Antibody Fv substitutions at a surface of phosphoribosyl-AMP cyclohydrolase

The surface of phosphoribosyl-AMP cyclohydrolase covered by this antibody Fv comprises an extended N-terminal segment, one face of a helix and a short strand. It is largely nonpolar, with several acidic residues. All structures and effects described here are computed, not measured.

Target sequence: MDTATETPVAFQLKYDAAGLIPAICQDNATGDILMLGYMNSEAFARTLDSGTVWFFSRSRQELWNKGSTSGNYLYVVELVADCDRDALLVKVNPAGPTCHKGVRSCFHNPLHR

Starting Fv: VH: QVQLVQSGAEVKKPGSSVKVSCKASGGTLNVGAVSWVRQAPGQGLEWMGWIIPMADKTNYAQKFQGRVIITADESSNTAYMELNSLKSEDTAVYYCAKSRLLYDVITGLLGPGQLDIWGQGTMVTVSS VL: DIVLTQTPLSLPVSLGDQASISCRSSQSLLFSDGSNLLHWYLQKPGQSPKLLIYKASNRYSGVPDRFSGSGSGTDFTLKISRVEAEDLGVYFCSQTVLTSPITFGAGTKLELK

Backbone model:
């Protein structure tokens, strides 16, 4: 049977000049913002394929899988691009504390306190 | 380890609709894609469409466009395929199948890879 | 749509025979990472299809090593080195090229003489 429509899904993400896109990880159950990291195209591909969040470390110039050492993976529920597709919201189910020292969110240092 | 269990056989009249369920166990439907493939008696395999739940995206074969609705419900870990305006030619076994994703980093295209795991099939018979 | 042509459509064998099934594609199945998006399934009588070989030559988990796949671009072959009774059924090739709907070959029935 001949089909007139092949509609492959294209994310059409706008990576910055360094080939990176920021990714905000949000707890799907609570709505809390857990962390922000950066993905290159390969980190994005690995995130899709594994269902766990992969980043690209700007300081180490390498891919890293959040939680691979600690077991505190961020399991992806949904990926959402912003309106001009140059940032990602990643809704996740965290396996444990997201930040080092056992802190749930990397956003735990209030500036006004 | 992932298993897909489909809803039971159905007998339908022409012009009616059918909704087949596909429940996963041993893993989440949210990772990868779920495709629906049918097989008329004595015939080959025909792809109907897929859903990528993580991206909330669907793709339907042109033959079924306008008649098929594929959905996924994360909370129940179940995918659904609804086929409307049934005809006798729609008599077939309907399979759900799960795949991992392919992402072309050059073009940005996303879609299913090979169909790793298949449900047991659901016979839908359309007769008057 | 990408058309997959399987030959032969029926393949009578004796147990212990070597069997060979061809799948030819109307377009190249080569993916950007160098793999070929051609897959082989076996449907035993009364059962759902099961994946045997993915990306032309990779055996899926639990598939015996008597099954092998080869080929690239448009021409692909599935070989069974020593046919056993459990290998009888219908073999389908399929492609998952991202710009195309998923399509299947018509099938090759492997059956006893």
């Amino acid at each position: 049977m001949d089909t007139a429509t092949e509609t492959p899904v294209a994310f059409q993400l706008k990576y910055d000049a360094a080939g990176l896109i920021p990714a905000i990880c949000q707890d799907n159950a609570t709505g809390d913002i857990l962390m922000l990291g950066y993905m290159n195209s390969e980190a994005f591909a690995r995130t899709l394929d594994s269902g766990t969040v992969w980043f690209f470390s700007r300081s180490r110039q390498e891919l890293w899988n959040k939680g691979s050492t600690s077991g505190n993976y961020l399991y992806v529920v949904e990926l959402v691009a912003d309106c001009d597709r140059d940032a990602l919201l990643v809704k996740v189910n965290p396996a444990g504390p997201t930040c080092h020292k056992g802190v749930r969110s990397c956003f735990h240092n209030p500036l006004h306190r | 380890q992932v298993q897909l269990v489909q809803s039971g056989a159905e007998v339908k009249k022409p012009g009616s609709s059918v909704k087949v369920s596909c429940k996963a166990s041993g893993g989440t439907l949210n990772v990868g894609a779920v495709s629906w493939v049918r097989q008329a008696p004595g015939q080959g395999l025909e792809w109907m469409g897929w859903i990528i739940p993580m991206a909330d995206k669907t793709n339907y074969a042109q033959k079924f466009q306008g008649r098929v609705i594929i959905t996924a419900d994360e909370s129940s870990n179940t995918a659904y395929m609804e086929l409307n305006s049934l005809k006798s030619e729609d008599t077939a076994v309907y399979y759900c199948a799960k795949s991992r994703l392919l992402y072309d980093v050059i073009t940005g295209l996303l879609g299913p890879g090979q169909l790793d795991i298949w449900g047991q099939g659901t016979m839908v018979t359309v007769s008057s | 749509d990408i058309v997959l042509t399987q030959t032969p459509l029926s393949l009578p064998v004796s147990l212990g025979d070597q069997a060979s099934i061809s799948c030819r594609s109307s377009q190249s199945l080569l993916f950007s990472d160098g793999s070929n998006l051609l897959h082989w399934y076996l449907q035993k009588p009364g059962q759902s299809p099961k994946l045997l070989i993915y990306k032309a030559s990779n055996r899926y988990s639990g598939v015996p090593d008597r099954f092998s796949g080869s080929g690239s671009g448009t021409d692909f072959t599935l070989k069974i080195s020593r046919v056993e009774a459990e290998d009888l059924g219908v073999y389908f090739c399929s492609q998952t090229v991202l710009t195309s709907p998923i399509t299947f070959g018509a099938g090759t029935k492997l059956e006893l003489k």

Numbering is sequential along each chain. Antibody residues are marked heavy or light, and all others belong to the target. Each trial modifies the working design, the best so far, and its substitutions are discarded unless stated otherwise.

In trial 1, heavy M54R, V105T and G108A are predicted to reduce affinity sharply. Originally, heavy Met54 lies against Leu48, Val76 and Leu79, heavy Val105 touches Ser41, and heavy Gly108 forms a backbone hydrogen bond with Phe11. The variant cannot be placed reliably. A charge in the nonpolar patch may be costly, though its effect is not isolated.

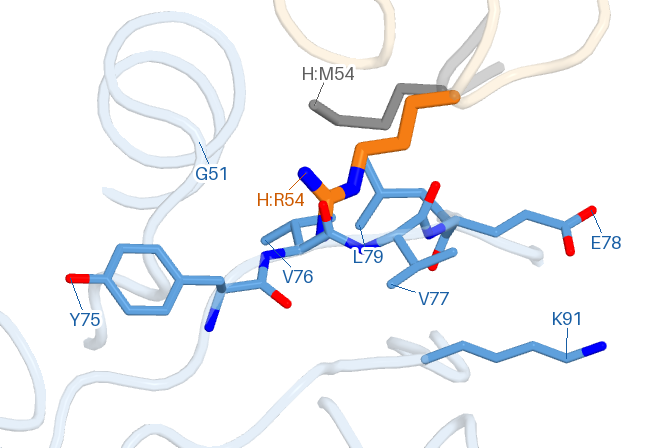
Heavy M54R is overlaid on the earlier pose near Val76 and Leu79, with the old side chain gray, the new one orange and target residues blue. These views use one predicted model apiece and draw its polar contacts as dashes; a bond that most other predictions lack is treated as absent in the text.

The trial 2 mutant, heavy V31D, K57R and L110G, should bind far less avidly than the working design. Heavy Val31 normally meets Ser50 and Gly51, heavy Lys57 meets Val9, and heavy Leu110 spans Val9 and Leu48. No dependable pose emerges. Glycine removes the leucine's nonpolar bulk and may loosen its backbone bond to Val9.

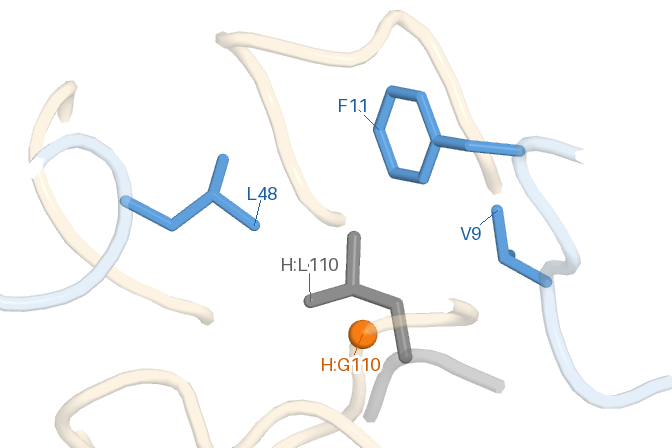
Heavy L110G is overlaid on the earlier pose beside Val9, Phe11 and Leu48.

Swapped into the working design in trial 3, heavy M54A and G108R severely impair predicted binding. The binding geometry becomes uncertain. Alanine probably leaves the space against Leu48 and Leu79 underfilled, but its effect cannot be separated from that of arginine beside Phe11.

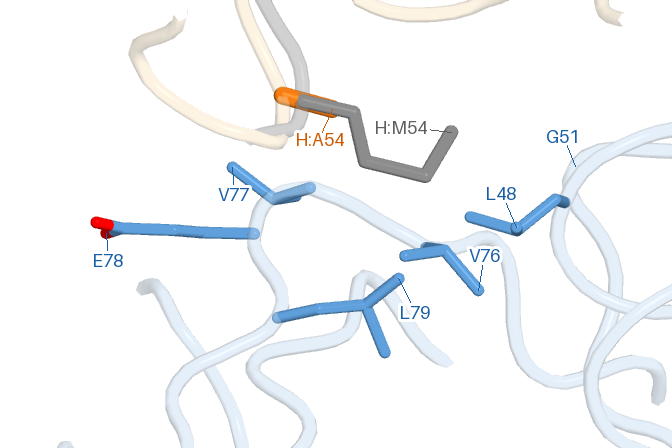
Heavy M54A is overlaid on the earlier pose near Leu48, Val76 and Leu79.

With heavy R100W and L110P in trial 4, modelled binding appears greatly diminished, and no clear pose remains. Tryptophan cannot reproduce the salt bridge from heavy Arg100 to Asp49. Proline lacks an amide hydrogen and could disrupt the backbone pairing of heavy Leu110 with Val9.

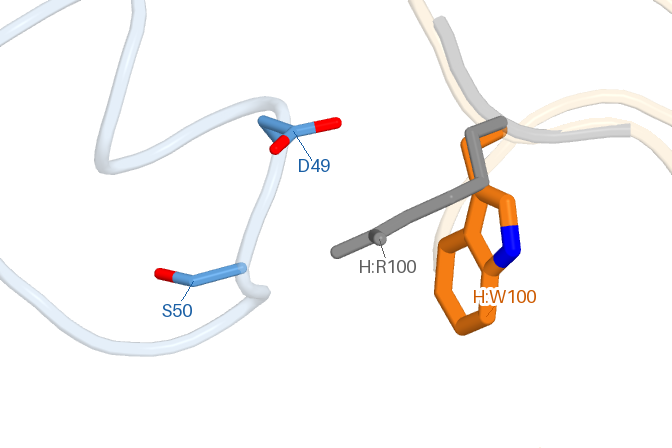
Heavy R100W is overlaid on the earlier pose beside Asp49 and Ser50.

In trial 5, heavy L101I, Y103K and G108L greatly reduce predicted affinity. Heavy Leu101 and Tyr103 ordinarily cover the helix at Leu48, Phe44 and Ala45, while heavy Gly108 pairs with Phe11. The variant's placement is unresolved, but lysine seems a poor replacement for a ring on this nonpolar face.

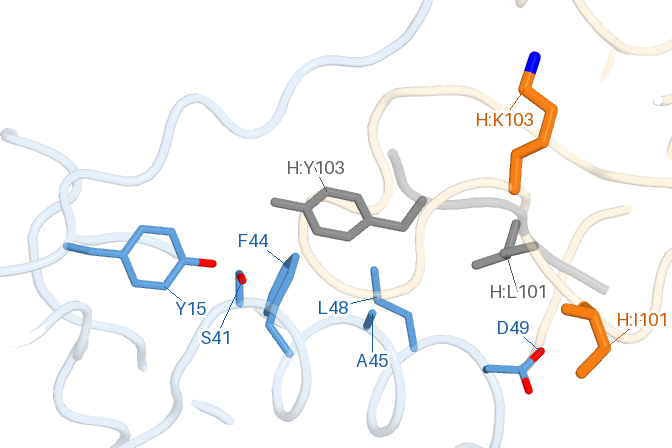
Heavy Y103K and L101I are overlaid on the earlier pose near Phe44, Ala45 and Leu48.

The trial 6 mutant, heavy K57L with light S100P, is expected to bind more avidly and becomes the working design. Heavy Leu57 keeps the contact with Val9 without bringing a charge to it. Light Ser100 only grazes Glu6, whereas proline rests against Glu6 and Pro8 and may stiffen its loop. Either change could supply the gain.

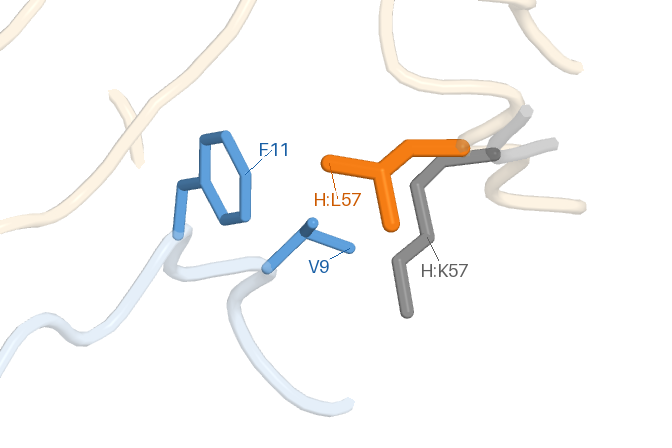
Heavy K57L is shown with Val9 and Phe11.

Introduced in trial 7, light P100G and P101N leave predicted binding about the same. Both positions give up their packing against Glu6, and the glycine only brushes Pro8. These prolines therefore seem dispensable, which hints that heavy Leu57 matters more in the preceding gain.

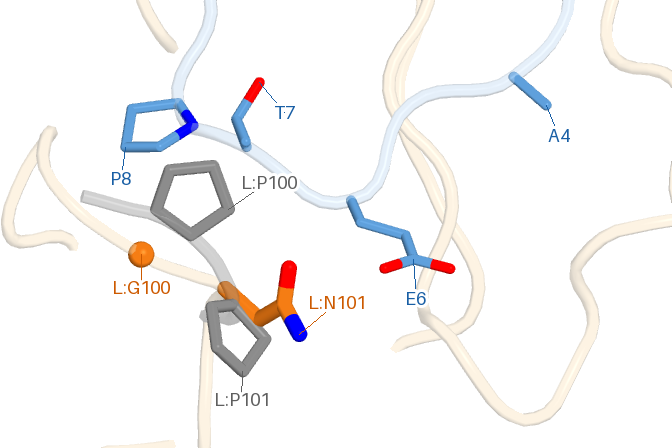
Light P100G and P101N are shown with Glu6, Thr7 and Pro8.

With heavy N30G, R100S and Y103H in trial 8, computed binding appears much weaker. The replaced side chains provide hydrogen bonds to the Val76 and Val77 backbone, the Asp49 salt bridge, and cover for Phe44 and Ala45, respectively. Without a trustworthy pose, the loss cannot be apportioned among them.

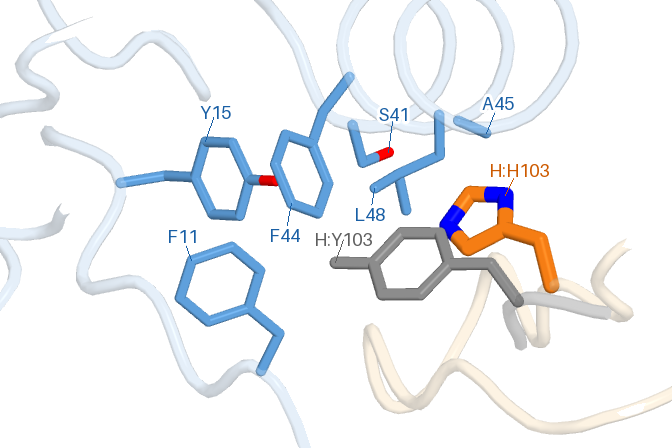
Heavy Y103H is overlaid on the earlier pose near Phe11, Phe44 and Ala45.

In trial 9, heavy R100T and L109V with light P101A reduce predicted affinity. Threonine loses the Asp49 salt bridge, and alanine loses contact with Glu6. Heavy Leu109 lies across Pro8 and Ala10, whereas the shorter valine merely skims Val9. Since light Pro101 seems dispensable, the heavy substitutions are the likelier causes.

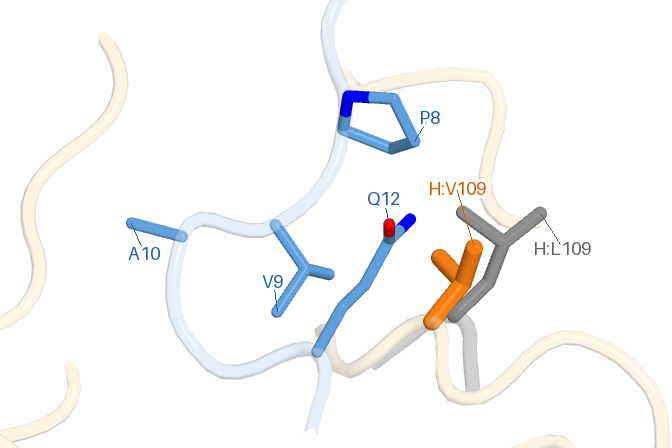
Heavy L109V is shown with Pro8, Val9 and Ala10.

The trial 10 mutant, heavy M54F and Q114R, is predicted to bind more avidly, and both substitutions are kept. Heavy Phe54 settles against Phe11 and Leu79, giving up methionine's contacts with Leu48 and Val76 and its backbone bond to Leu79. Heavy Arg114 forms a salt bridge with Asp49, where glutamine has no lasting contact. The pose also shifts: heavy Thr28 reaches Val77, heavy Val31 leaves Ser50, and heavy Asn30 meets Glu78 and transfers its hydrogen bonding to the Leu79 backbone. Aromatic packing, charge pairing and repositioning may all contribute.

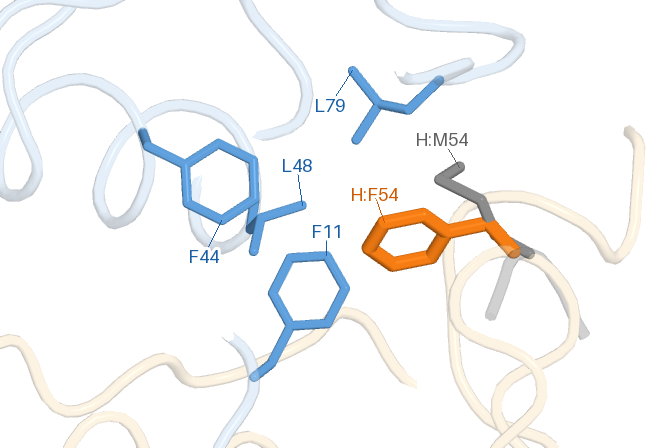
Heavy M54F is shown near Phe11, Phe44, Leu48 and Leu79, with the old binder overlaid on the new pose.

Swapped in for trial 11, heavy T28E, D56I and L57M strongly impair modelled binding and leave the pose undetermined. Beforehand, heavy Thr28 touches Val77, heavy Leu57 touches Val9, and heavy Asp56 has no stable partner. A new negative charge near Val77 and Glu78 is one possible liability.

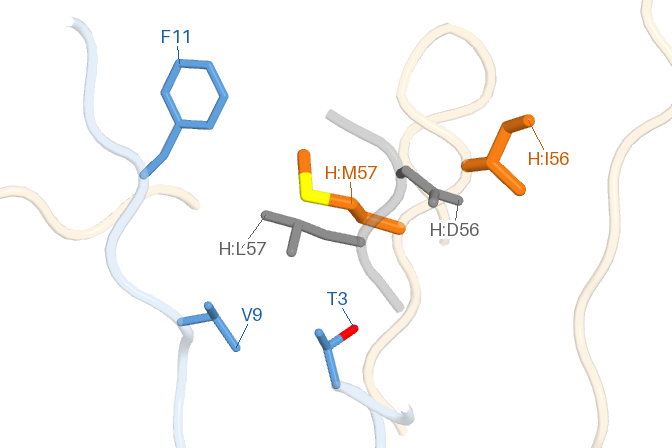
Heavy L57M and D56I are overlaid on the earlier pose near Thr3, Val9 and Phe11.

In the presence of heavy D56L, T58D and L109Y in trial 12, predicted binding appears greatly diminished. Heavy position 56 stays unengaged, and heavy Asp58 loses threonine's faint contact with Thr3 and Ala4. Heavy Tyr109 lies against Thr7 and Pro8 instead of covering Pro8 through Ala10, suggesting that the larger ring fits this stretch less well than leucine.

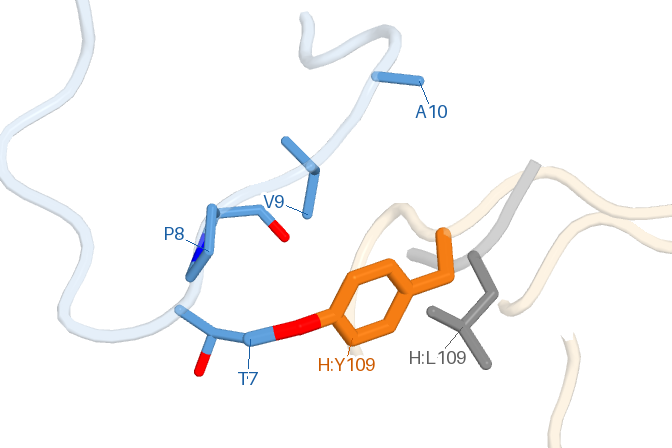
Heavy L109Y is shown with Thr7 through Ala10.

In trial 13, heavy S99G and G108N with light L98G sharply reduce computed affinity. Heavy Asn108 loses the backbone bond to Phe11 and only grazes that residue and Val9. The other two positions make no persistent target contact before or after, so any effect there is probably indirect, perhaps through greater loop flexibility.

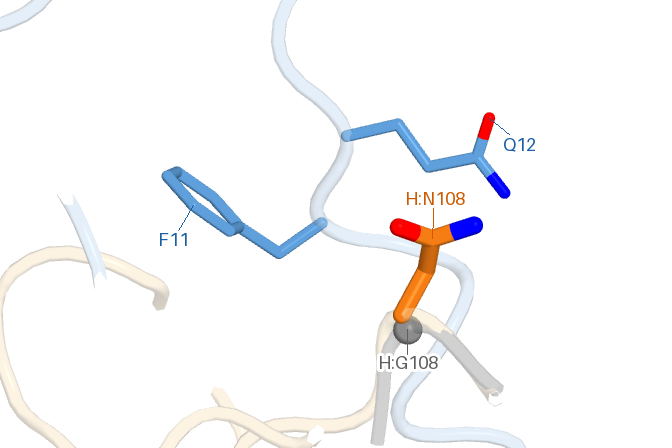
Heavy G108N is shown with Phe11 and Gln12.

The trial 14 mutant, heavy P53L, R100N and G108E, is expected to bind more avidly and is carried forward. By this stage heavy Arg100 bonds to the backbone of Asp49 and Ser50 rather than forming a salt bridge. Asparagine instead bonds to both the backbone and side chain of Asp49. Heavy Glu108 preserves the Phe11 backbone bond and adds packing and a hydrogen bond with Gln12, so glycine is not required here. Heavy position 53 remains out of contact, while heavy Ile51 and Asp56 gain contacts with Met1, and heavy Phe54 reaches Phe44. No single substitution can be credited.

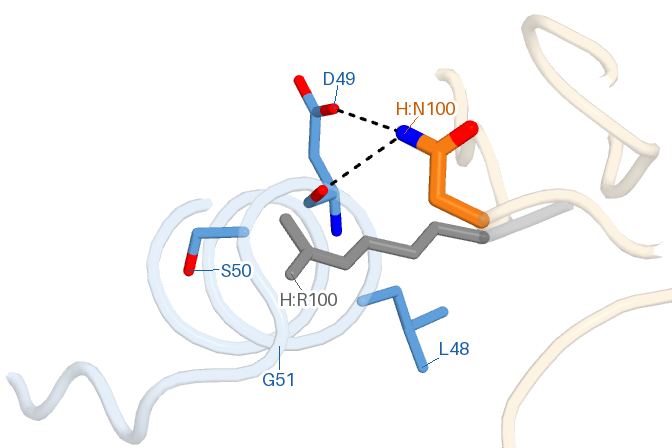
Heavy R100N is shown with Leu48, Asp49 and Ser50.

Introduced in trial 15, heavy T58P, L101Y and Y103H severely impair predicted binding, with no reliable pose. In the working design, heavy Thr58 hydrogen-bonds with Asp2 through Ala4, heavy Leu101 rests on Leu48, and heavy Tyr103 covers Phe11, Phe44 and Ala45 while bonding to the Phe11 backbone. Proline may break the backbone pairing, tyrosine may crowd the helix, and histidine offers less nonpolar surface.

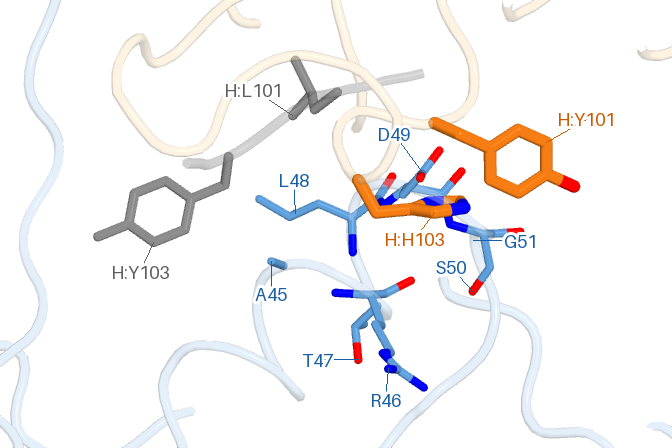
Heavy Y103H and L101Y are overlaid on the earlier pose near Ala45, Leu48 and Asp49.

With heavy A55S and Y103S in trial 16, modelled binding appears far weaker. Both original residues touch Phe11, and the tyrosine also covers the helix. The variant has no well-defined placement, but small polar serines would plausibly leave this hydrophobic surface poorly covered.

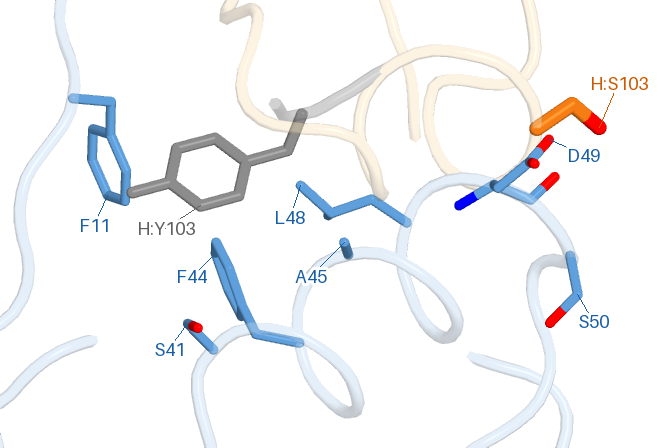
Heavy Y103S is overlaid on the earlier pose near Phe11, Phe44 and Ala45.

The best design overall comes from trial 14 and carries heavy P53L, M54F, K57L, R100N, G108E and Q114R with light S100P. It is predicted to bind far better than the starting Fv, and its interface is modelled with confidence.

Final Fv: VH: QVQLVQSGAEVKKPGSSVKVSCKASGGTLNVGAVSWVRQAPGQGLEWMGWIILFADLTNYAQKFQGRVIITADESSNTAYMELNSLKSEDTAVYYCAKSNLLYDVITELLGPGRLDIWGQGTMVTVSS VL: DIVLTQTPLSLPVSLGDQASISCRSSQSLLFSDGSNLLHWYLQKPGQSPKLLIYKASNRYSGVPDRFSGSGSGTDFTLKISRVEAEDLGVYFCSQTVLTPPITFGAGTKLELK

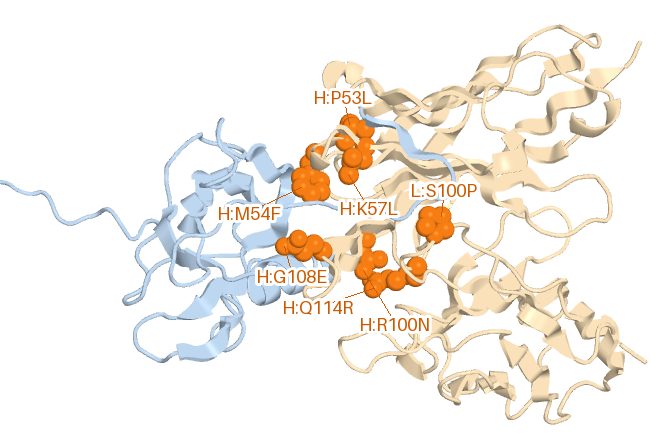
The final complex shows the target in pale blue and the binder in pale orange, with side chains that differ from the start as orange spheres.

The predictions favor nonpolar coverage of Phe11, Phe44, Ala45, Leu48 and Leu79, supplied by aromatic heavy Phe54 and Tyr103 and aliphatic heavy Leu101. Along the N-terminal segment, they favor leucines at heavy 57, 109 and 110, with backbone hydrogen bonds from heavy 58, 60, 108 and 110. Polar partners suit the remaining sites: heavy Glu108 meets Gln12, and heavy Asn100 and light Lys55 engage Asp49, whose salt bridge to heavy Arg114 is not evident in the final complex. Light 100 and 101 appear more tolerant.

The predictions disfavor small or charged residues at heavy 54, smaller or charged replacements for heavy Tyr103, valine or tyrosine at heavy 109, and proline where the backbones pair. Because every trial combines substitutions, these preferences remain inferences.